Improving a Nanobody Against a Bacterial Cyclic Nucleotide-Binding Domain

The starting design is a nanobody, a single antibody domain that usually meets its target through three loops, CDR1, CDR2 and CDR3. The target is a cyclic nucleotide-binding domain-containing protein from bacteria; domains of this family typically sense small messengers such as cyclic AMP. How the starting design sits on it is an open question, because the calculation finds no placement it can trust. Every structure and every gain or loss in binding described here is a model's prediction, not a laboratory observation. Residues are numbered sequentially along each chain.

Target sequence: MTPSEKIFSLKGILPFNRLRDSELILIAEITKYRSYAPGEKITSAGRILPKLYITIDGELTAEGPENGEKFPVPQVFGVESLLMDHPIIHSLSASEPGGANCLLINKGHFFTIMYECPELVIGFAETINYSPRIFFQILE

Starting design: EVQLVESGGGLVQAGGSLGLSCSASGLPVSLLDDGWYRQAPGKQREFVARIRPLGSTYYADTVKGRFTISRDNAKNTVYLQMNSLKPEDTAVYYCSSVNLLLKAYWGQGTLVTVSS

Predicted complex (target, then binder):
């Protein structure tokens, strides 16, 4: 996947759509593209998620630990797990029948972009209903 | 406190139309993945429609072309317009919103009955 294709995809995804082109170029350089086949398992419940997942096409599905209830995963997933080292309580897989195409950011790069791209911090804080002020305190 | 409240359910004849609303409080629907699910008697809850924060929409194959999900960010409300209704669309319809932490919020449900 070319850097231009990554940037185009990111412009359609909250909060990346709020970023300057220079910030999107940085993110395109550090992201790794991964395609998941329909039903492909991504992680088991109880694991610490080592990456941020940005779904650019298709869908990921979360399955809870009780009764197997399934629901779609938001396009951007993994922020709190990476910040807090919290295990996820859901298992994750690529949805059927379409699978999923993702941009992945490892933990080290995640902290780099949070430091370099303050609009991401503000955007993530808004989507998880944290005050941006409190969220910045967690990062420092 | 987060609340999702569905309204607009009722009895409708096959071939008819019905509009559902989901009013949200305690969270901005514009920042979340919002959706509609339904559960018929004796069946598992199934996906109906979803709208993402920037407006992309997705539909179950069984409703594609007949149902339209939309959102009014100023009113903090999600809608499901259901056209060309069939008896197999009879179900309790639930709205949901999912945040980046995989926290899912559900409404209480609204009953839609489609008579033949």
């Amino acid at each position: 996947m070319t850097p231009s294709e990554k940037i185009f995809s990111l412009k359609g995804i909250l909060p990346f759509n709020r970023l300057r082109d220079s910030e999107l170029i940085l993110i395109a350089e550090i992201t790794k593209y991964r395609s998941y086949a329909p039903g492909e398992k991504i992680t088991s419940a109880g694991r610490i998620l080592p990456k941020l997942y940005i779904t650019i096409d298709g869908e990921l599905t979360a399955e809870g630990p009780e009764n197997g209830e399934k629901f779609p995963v938001p396009q951007v997933f993994g922020v709190e797990s990476l910040l807090m080292d919290h295990p996820i309580i859901h298992s994750l897989s690529a949805s059927e029948p379409g699978g999923a195409n993702c941009l992945l950011i490892n933990k080290g790069h995640f902290f780099t972009i949070m430091y370099e791209c303050p609009e991401l911090v503000i955007g993530f804080a808004e989507t998880i209903n944290y005050s941006p002020r409190i969220f910045f305190q967690i990062l420092e | 406190e987060v609340q999702l409240v569905e309204s607009g359910g009722g009895l409708v004849q096959a071939g008819g139309s019905l509009g559902l609303s989901c009013s949200a409080s305690g969270l901005p629907v514009s920042l979340l993945d919002d959706g509609w699910y339904r559960q018929a008697p004796g069946k598992q809850r199934e996906f109906v429609a979803r709208i993402r924060p920037l407006g992309s929409t997705y539909y179950a194959d069984t409703v594609k072309g007949r149902f339209t999900i939309s959102r009014d960010n100023a009113k903090n409300t999600v809608y499901l317009q259901m056209n060309s209704l069939k008896p197999e669309d009879t179900a309790v319809y639930y709205c949901s919103s999912v945040n980046l932490l995989l926290k899912a919020y559900w409404g209480q449900g609204t009953l839609v009955t489609v008579s033949s």

The first mutant carries V98M, in CDR3. Without a trusted placement, nothing can be said about what V98 touches. The mutation is predicted to be beneficial, and the mutant becomes the working design. The model now settles on a pose in which M98 packs against F71 and P74 of the target. Methionine is longer than valine and still nonpolar, which probably suits this greasy spot.

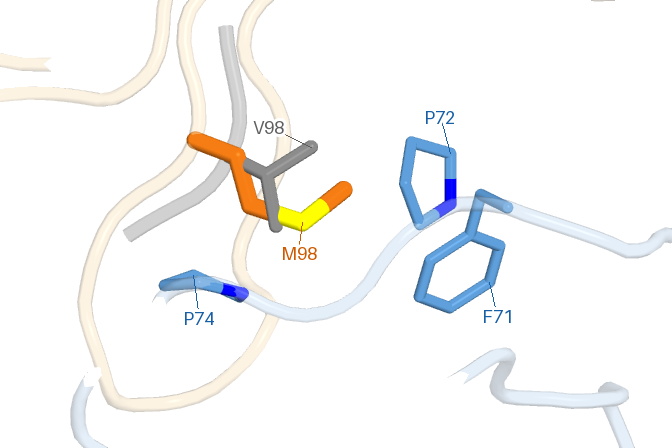
Close-up of V98M, with the old side chain in gray, the new one in orange and the target's F71, P72 and P74 in blue. The close-ups each come from a single predicted structure, whose polar contacts are dashed; the text follows the consensus of the predictions, so the two can differ.

The next mutant combines R50Q and Y58W in CDR2 with L102M in CDR3. In the working design, R50 forms a salt bridge with the target's E59 and packs on P72, while Y58 only grazes E59. L102 is buried among F71, V73, P74, F77 and H90. Together the three mutations are predicted to be strongly deleterious, and the working design stands. No reliable pose remains, so the new contacts are unknown. Glutamine has no charge to pair with E59, which may contribute, but the three effects cannot be separated.

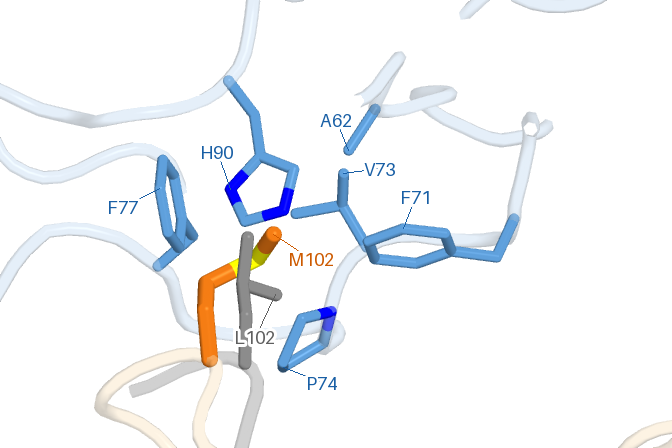
Close-up of L102M, with the target's A62, F71, V73, P74, F77 and H90.

Another triple mutant brings R52Y in CDR2 together with L100T and L101F in CDR3. The side chain of R52 hydrogen-bonds to the backbone of the target's G58 and packs on Q75. L100 lies against V76, F124, T127 and I128, and L101 against E80 and I128. The combination is heavily disfavored by the calculation and is set aside. The predicted complex loses its definite arrangement. Threonine is smaller and more polar than leucine, a plausible handicap beside V76, F124 and I128, though R52Y or L101F could be equally responsible.

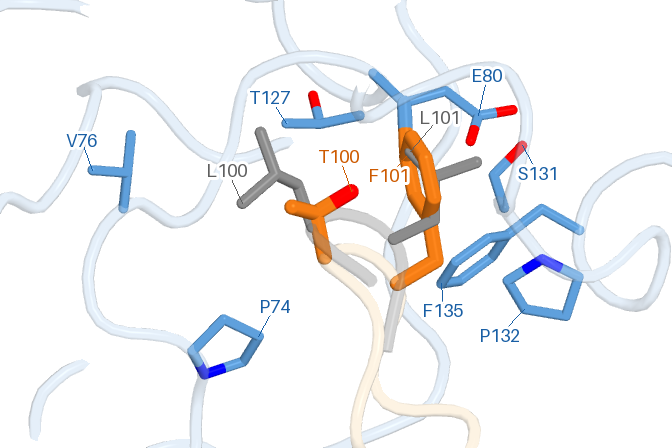
Close-up of L100T and L101F, with the target's P74, V76, E80, T127, S131, P132 and F135.

The following mutant holds S30G in CDR1, with L100R and again L101F in CDR3. S30 makes only a marginal contact with the target's L14; L100 and L101 have the contacts just described. This mutant is predicted to bind far more weakly, so the working design is unchanged. Once more the model cannot place the binder with confidence. L100R would put a positive charge in largely nonpolar surroundings, which is a likely problem, but the result belongs to all three mutations together.

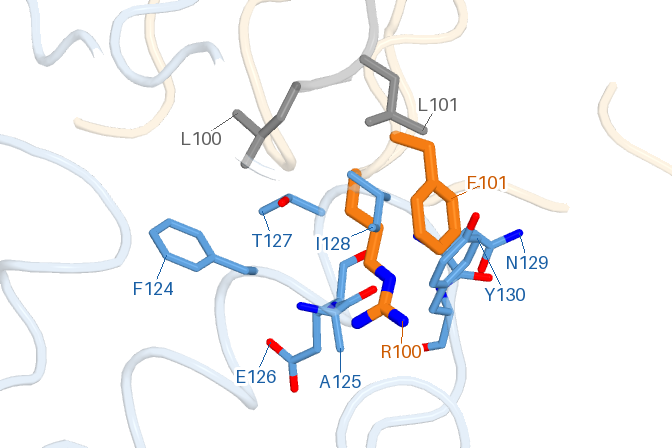
Close-up of L100R and L101F, the variant laid onto the earlier design's pose, with the target's F124, A125, E126, T127, I128, N129 and Y130.

L102V tests position 102 alone. L102 packs on the target's F71, V73, P74, F77 and H90, and valine keeps the nonpolar character while shortening the side chain. The mutation is predicted to be severely damaging and is not kept. The binding pose is no longer dependable. Since only this residue changes, the loss can be assigned to it, and the likeliest reason is that valine is too small to fill leucine's place.

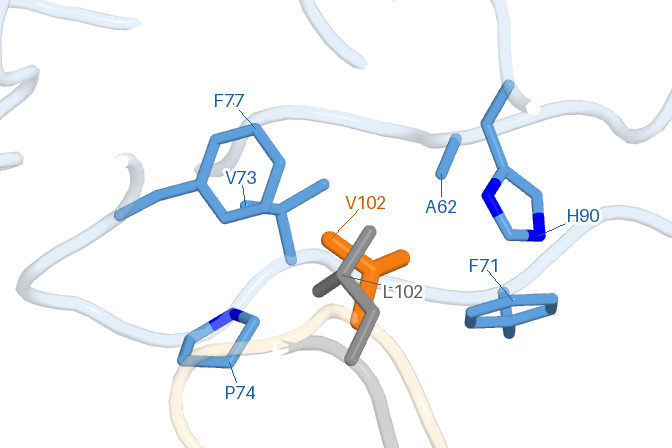
Close-up of L102V, with the target's A62, F71, V73, P74, F77 and H90.

R52S likewise stands alone. It removes the long, charged side chain that hydrogen-bonds to the backbone of the target's G58 and packs on Q75. The calculation strongly disfavors the change, and R52 stays. No trustworthy contacts can be listed for S52. Serine is polar too, but much shorter, so it probably cannot replace both of arginine's interactions.

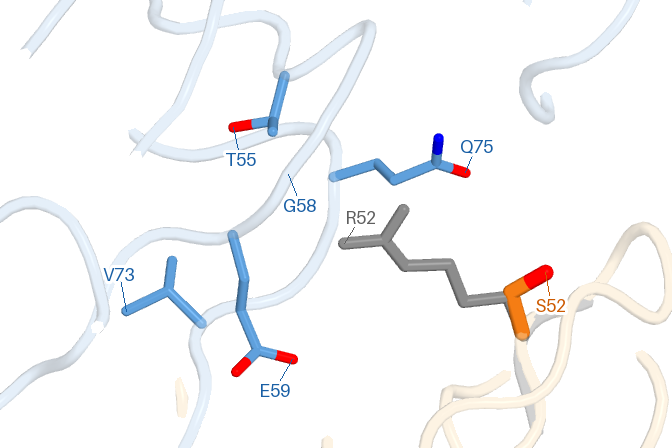
Close-up of R52S, the variant laid onto the earlier design's pose, with the target's T55, G58, E59, V73 and Q75.

M98L returns to the position altered first. M98 packs on the target's F71 and P74, and leucine is also nonpolar and of similar size. The mutant is predicted to bind more weakly, by a plain margin but not a drastic one, and M98 is retained. The model loses its grip on the pose. Leucine is branched where methionine is not, and that difference in shape may matter here.

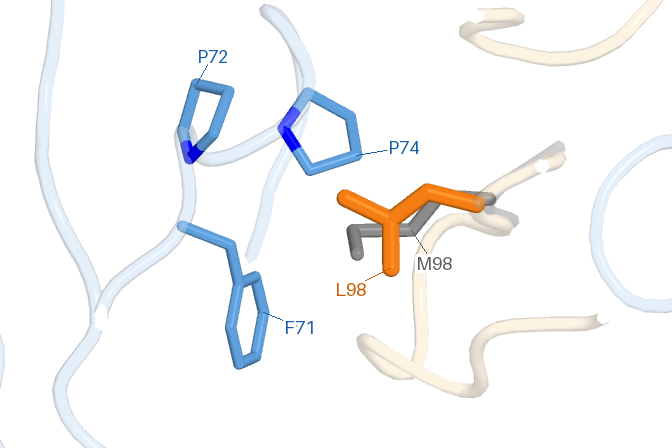
Close-up of M98L, with the target's F71, P72 and P74.

A triple mutant now joins S30Q in CDR1, S56G in CDR2 and K103I in CDR3. S30 has its marginal contact with the target's L14, while S56 and K103 have no steady contact at all. The set is predicted to be highly advantageous and becomes the working design. Yet Q30 still only skims L14, and neither G56 nor I103 touches the target steadily. The new contacts arise elsewhere: Y37 packs on F71, Y58 on P72 and L100 on P74. The contacts do not show which mutation matters, or how.

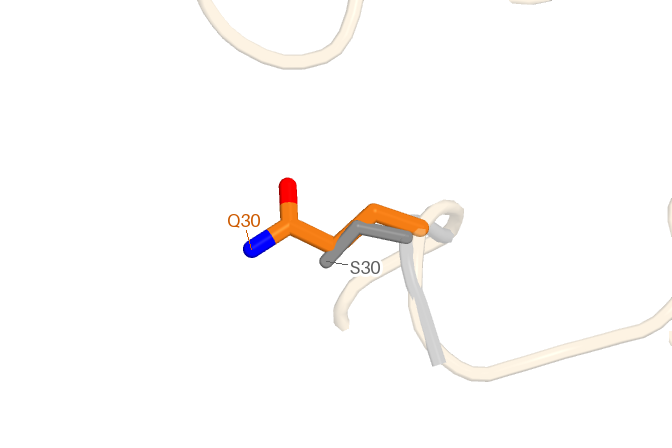
Close-up of S30Q, where no target residue is close enough to be drawn.

Y58F, N99D and L100F come next, the first in CDR2 and the others in CDR3. Y58 now packs on the target's E59 and P72, N99 on I128, and L100 on P74, V76, F124, T127 and I128. As a group they are predicted to be strongly deleterious, and the working design is kept. The pose becomes uncertain. N99D sets a negative charge where N99 had packed on nonpolar I128, and L100F adds bulk in a crowded spot; either could hurt, but the trio cannot be untangled.

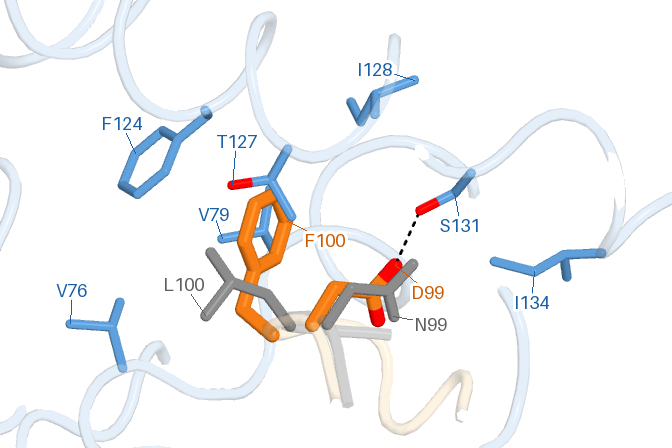
Close-up of L100F and N99D, with the target's V76, V79, F124, T127, I128, S131 and I134.

M98I offers position 98 another nonpolar side chain, in place of the methionine that packs on the target's F71 and P74. It is predicted to be markedly damaging, and M98 remains. The model gives no firm placement for I98. Like valine and leucine, isoleucine is branched, so the comparison again suggests that methionine's unbranched chain fits best.

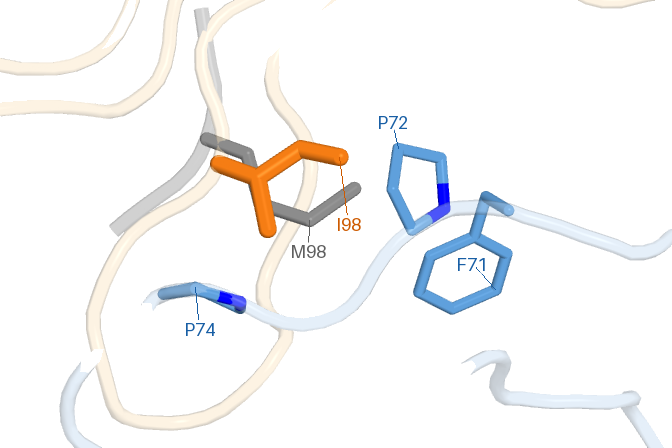
Close-up of M98I, with the target's F71, P72 and P74.

L100G strips away the side chain that packs on the target's P74, V76, F124, T127 and I128. The calculation disfavors it by a wide margin, and L100 is restored. No confident complex is left to examine. Glycine offers no side chain to cover these residues, and this single change indicates that the working design depends on having one there.

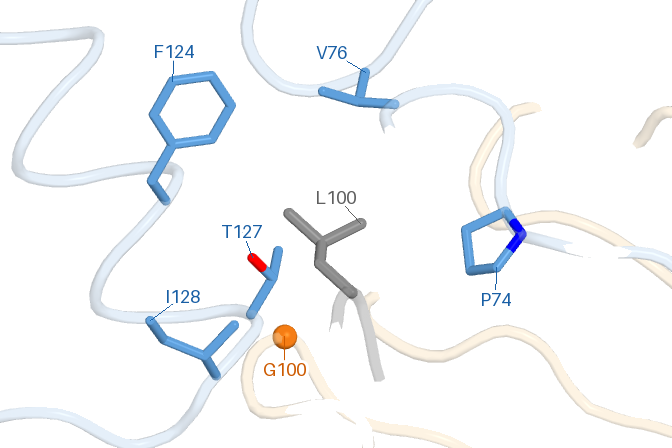
Close-up of L100G, the variant laid onto the earlier design's pose, with the target's P74, V76, F124, T127 and I128.

V29L in CDR1 is then combined with L100I and L101F in CDR3. V29 has no steady contact with the target; L100 has the contacts just listed, and L101 packs on E80 and I128. This mutant is predicted to bind more tightly and becomes the working design. L29 still touches nothing steadily. I100 packs on V79, F124 and I128, giving up P74, V76 and T127, while F101 keeps E80 and I128 and adds V79. The larger aromatic ring of F101 may help cover V79, but the gain is shared among three mutations.

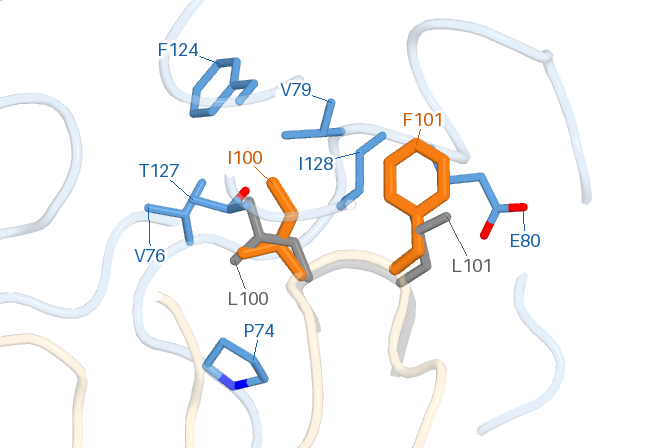
Close-up of L100I and L101F, with the target's P74, V76, V79, E80, F124, T127 and I128.

P28I changes a CDR1 residue with no steady contact with the target. The mutation is predicted to be neutral, so P28 is kept. I28 makes no steady contact either, which is consistent with the lack of effect.

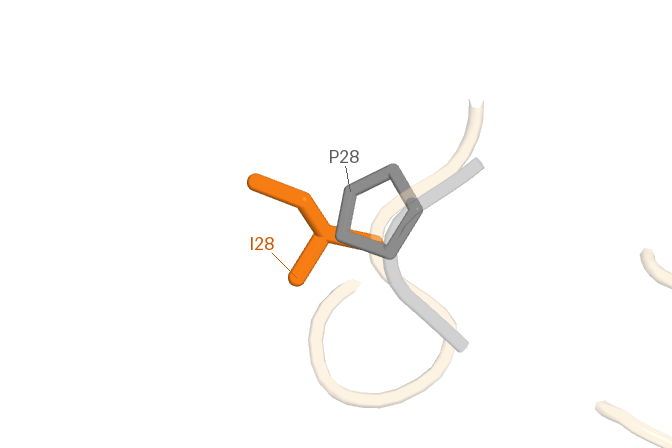
Close-up of P28I, where no target residue is close enough to be drawn.

Y58G removes a whole aromatic side chain from CDR2, one that packs on the target's E59 and P72. The mutation is predicted to be advantageous, and the mutant becomes the working design. G58 has no steady contact, R52 loses a salt bridge with E59, and L102 no longer packs on V73. In return, M98 packs on P74. On balance the listed contacts shrink, so they do not explain the improvement.

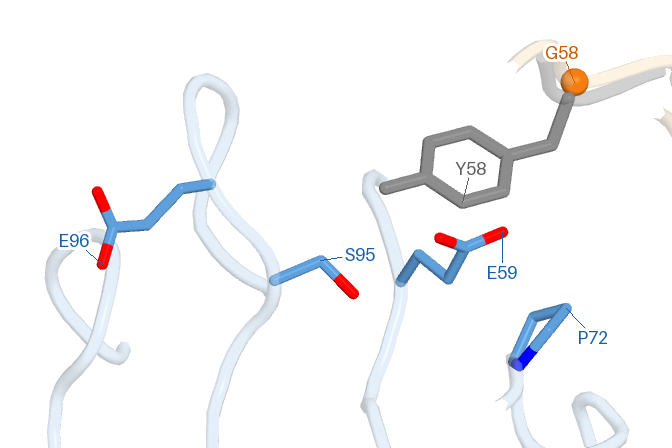
Close-up of Y58G, with the target's E59, P72, S95 and E96.

The next mutant unites D33S in CDR1, R50Y in CDR2 and L102V in CDR3. D33 packs on the target's P74, R50 pairs with E59 and packs on P72, and L102 packs on F71, P74, F77 and H90. The combination is predicted to be profoundly damaging, and the working design is left as it was. The model can no longer settle the interface. L102V was strongly disfavored by itself in an earlier working design and may be enough to account for this, while R50Y also gives up the charge that pairs with E59.

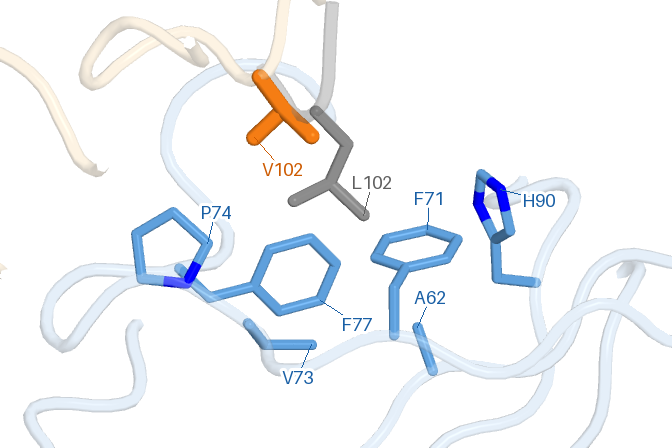
Close-up of L102V, the variant laid onto the earlier design's pose, with the target's A62, F71, V73, P74, F77 and H90.

The best design overall is therefore the Y58G mutant, which also carries V29L, S30Q, S56G, V98M, L100I, L101F and K103I. It is predicted to bind far more tightly than the starting design, in a pose the model now trusts.

Final design: EVQLVESGGGLVQAGGSLGLSCSASGLPLQLLDDGWYRQAPGKQREFVARIRPLGGTGYADTVKGRFTISRDNAKNTVYLQMNSLKPEDTAVYYCSSMNIFLIAYWGQGTLVTVSS

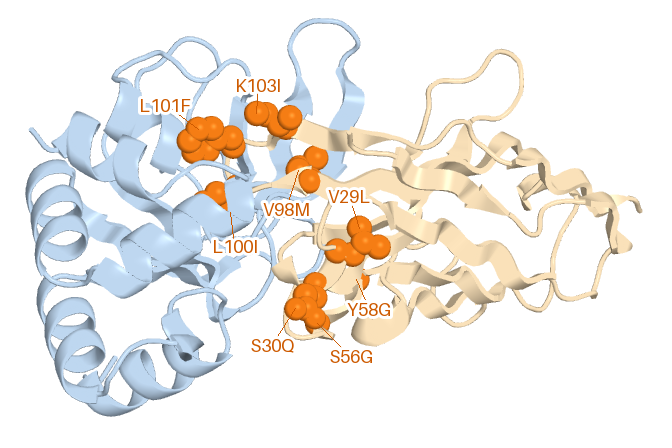
The whole final complex, with the target in pale blue, the binder in pale orange, and the side chains that differ from the start as orange spheres.

What this target wants, according to the predictions, is a well-fitted nonpolar CDR3 flanked by positive charge. Position 98, facing the target's F71 and P74, favors methionine over valine, leucine and isoleucine. Position 102, set among F71, P74, F77 and H90, favors leucine: valine alone is strongly disfavored, and methionine appears only in a failing combination. Position 100, near V79 and F124, needs a nonpolar side chain of middling size. Leucine and isoleucine both serve, glycine alone is damaging, and threonine, arginine and phenylalanine all appear in disfavored groups. Phenylalanine at 101 covers V79, E80 and I128 in the best design, but it also sat in two failing mutants, so its own value is unsettled.

In CDR2, the predictions favor keeping R52, which bonds to the backbone of G58 and packs on Q75. R50, paired with E59, also looks worth keeping, though it was changed only alongside other residues. Position 58 does better with glycine than with tyrosine, a reminder that more contact is not always predicted to mean tighter binding. The framework adds a salt bridge from R45 to the target's E69 and packing by Y37 and F47 on F71 and P72. CDR1 and CDR2 contribute L31, P53 and L54 around L14. None of these residues was varied, so their importance is only suggested by their contacts.

The clearest things to avoid are shortening L102 or R52, emptying position 100, and branching the side chain at 98. Positions without steady contact deserve an open mind: P28I changes nothing noticeable, yet S30Q, S56G and K103I together bring a large predicted gain that the contacts leave unexplained.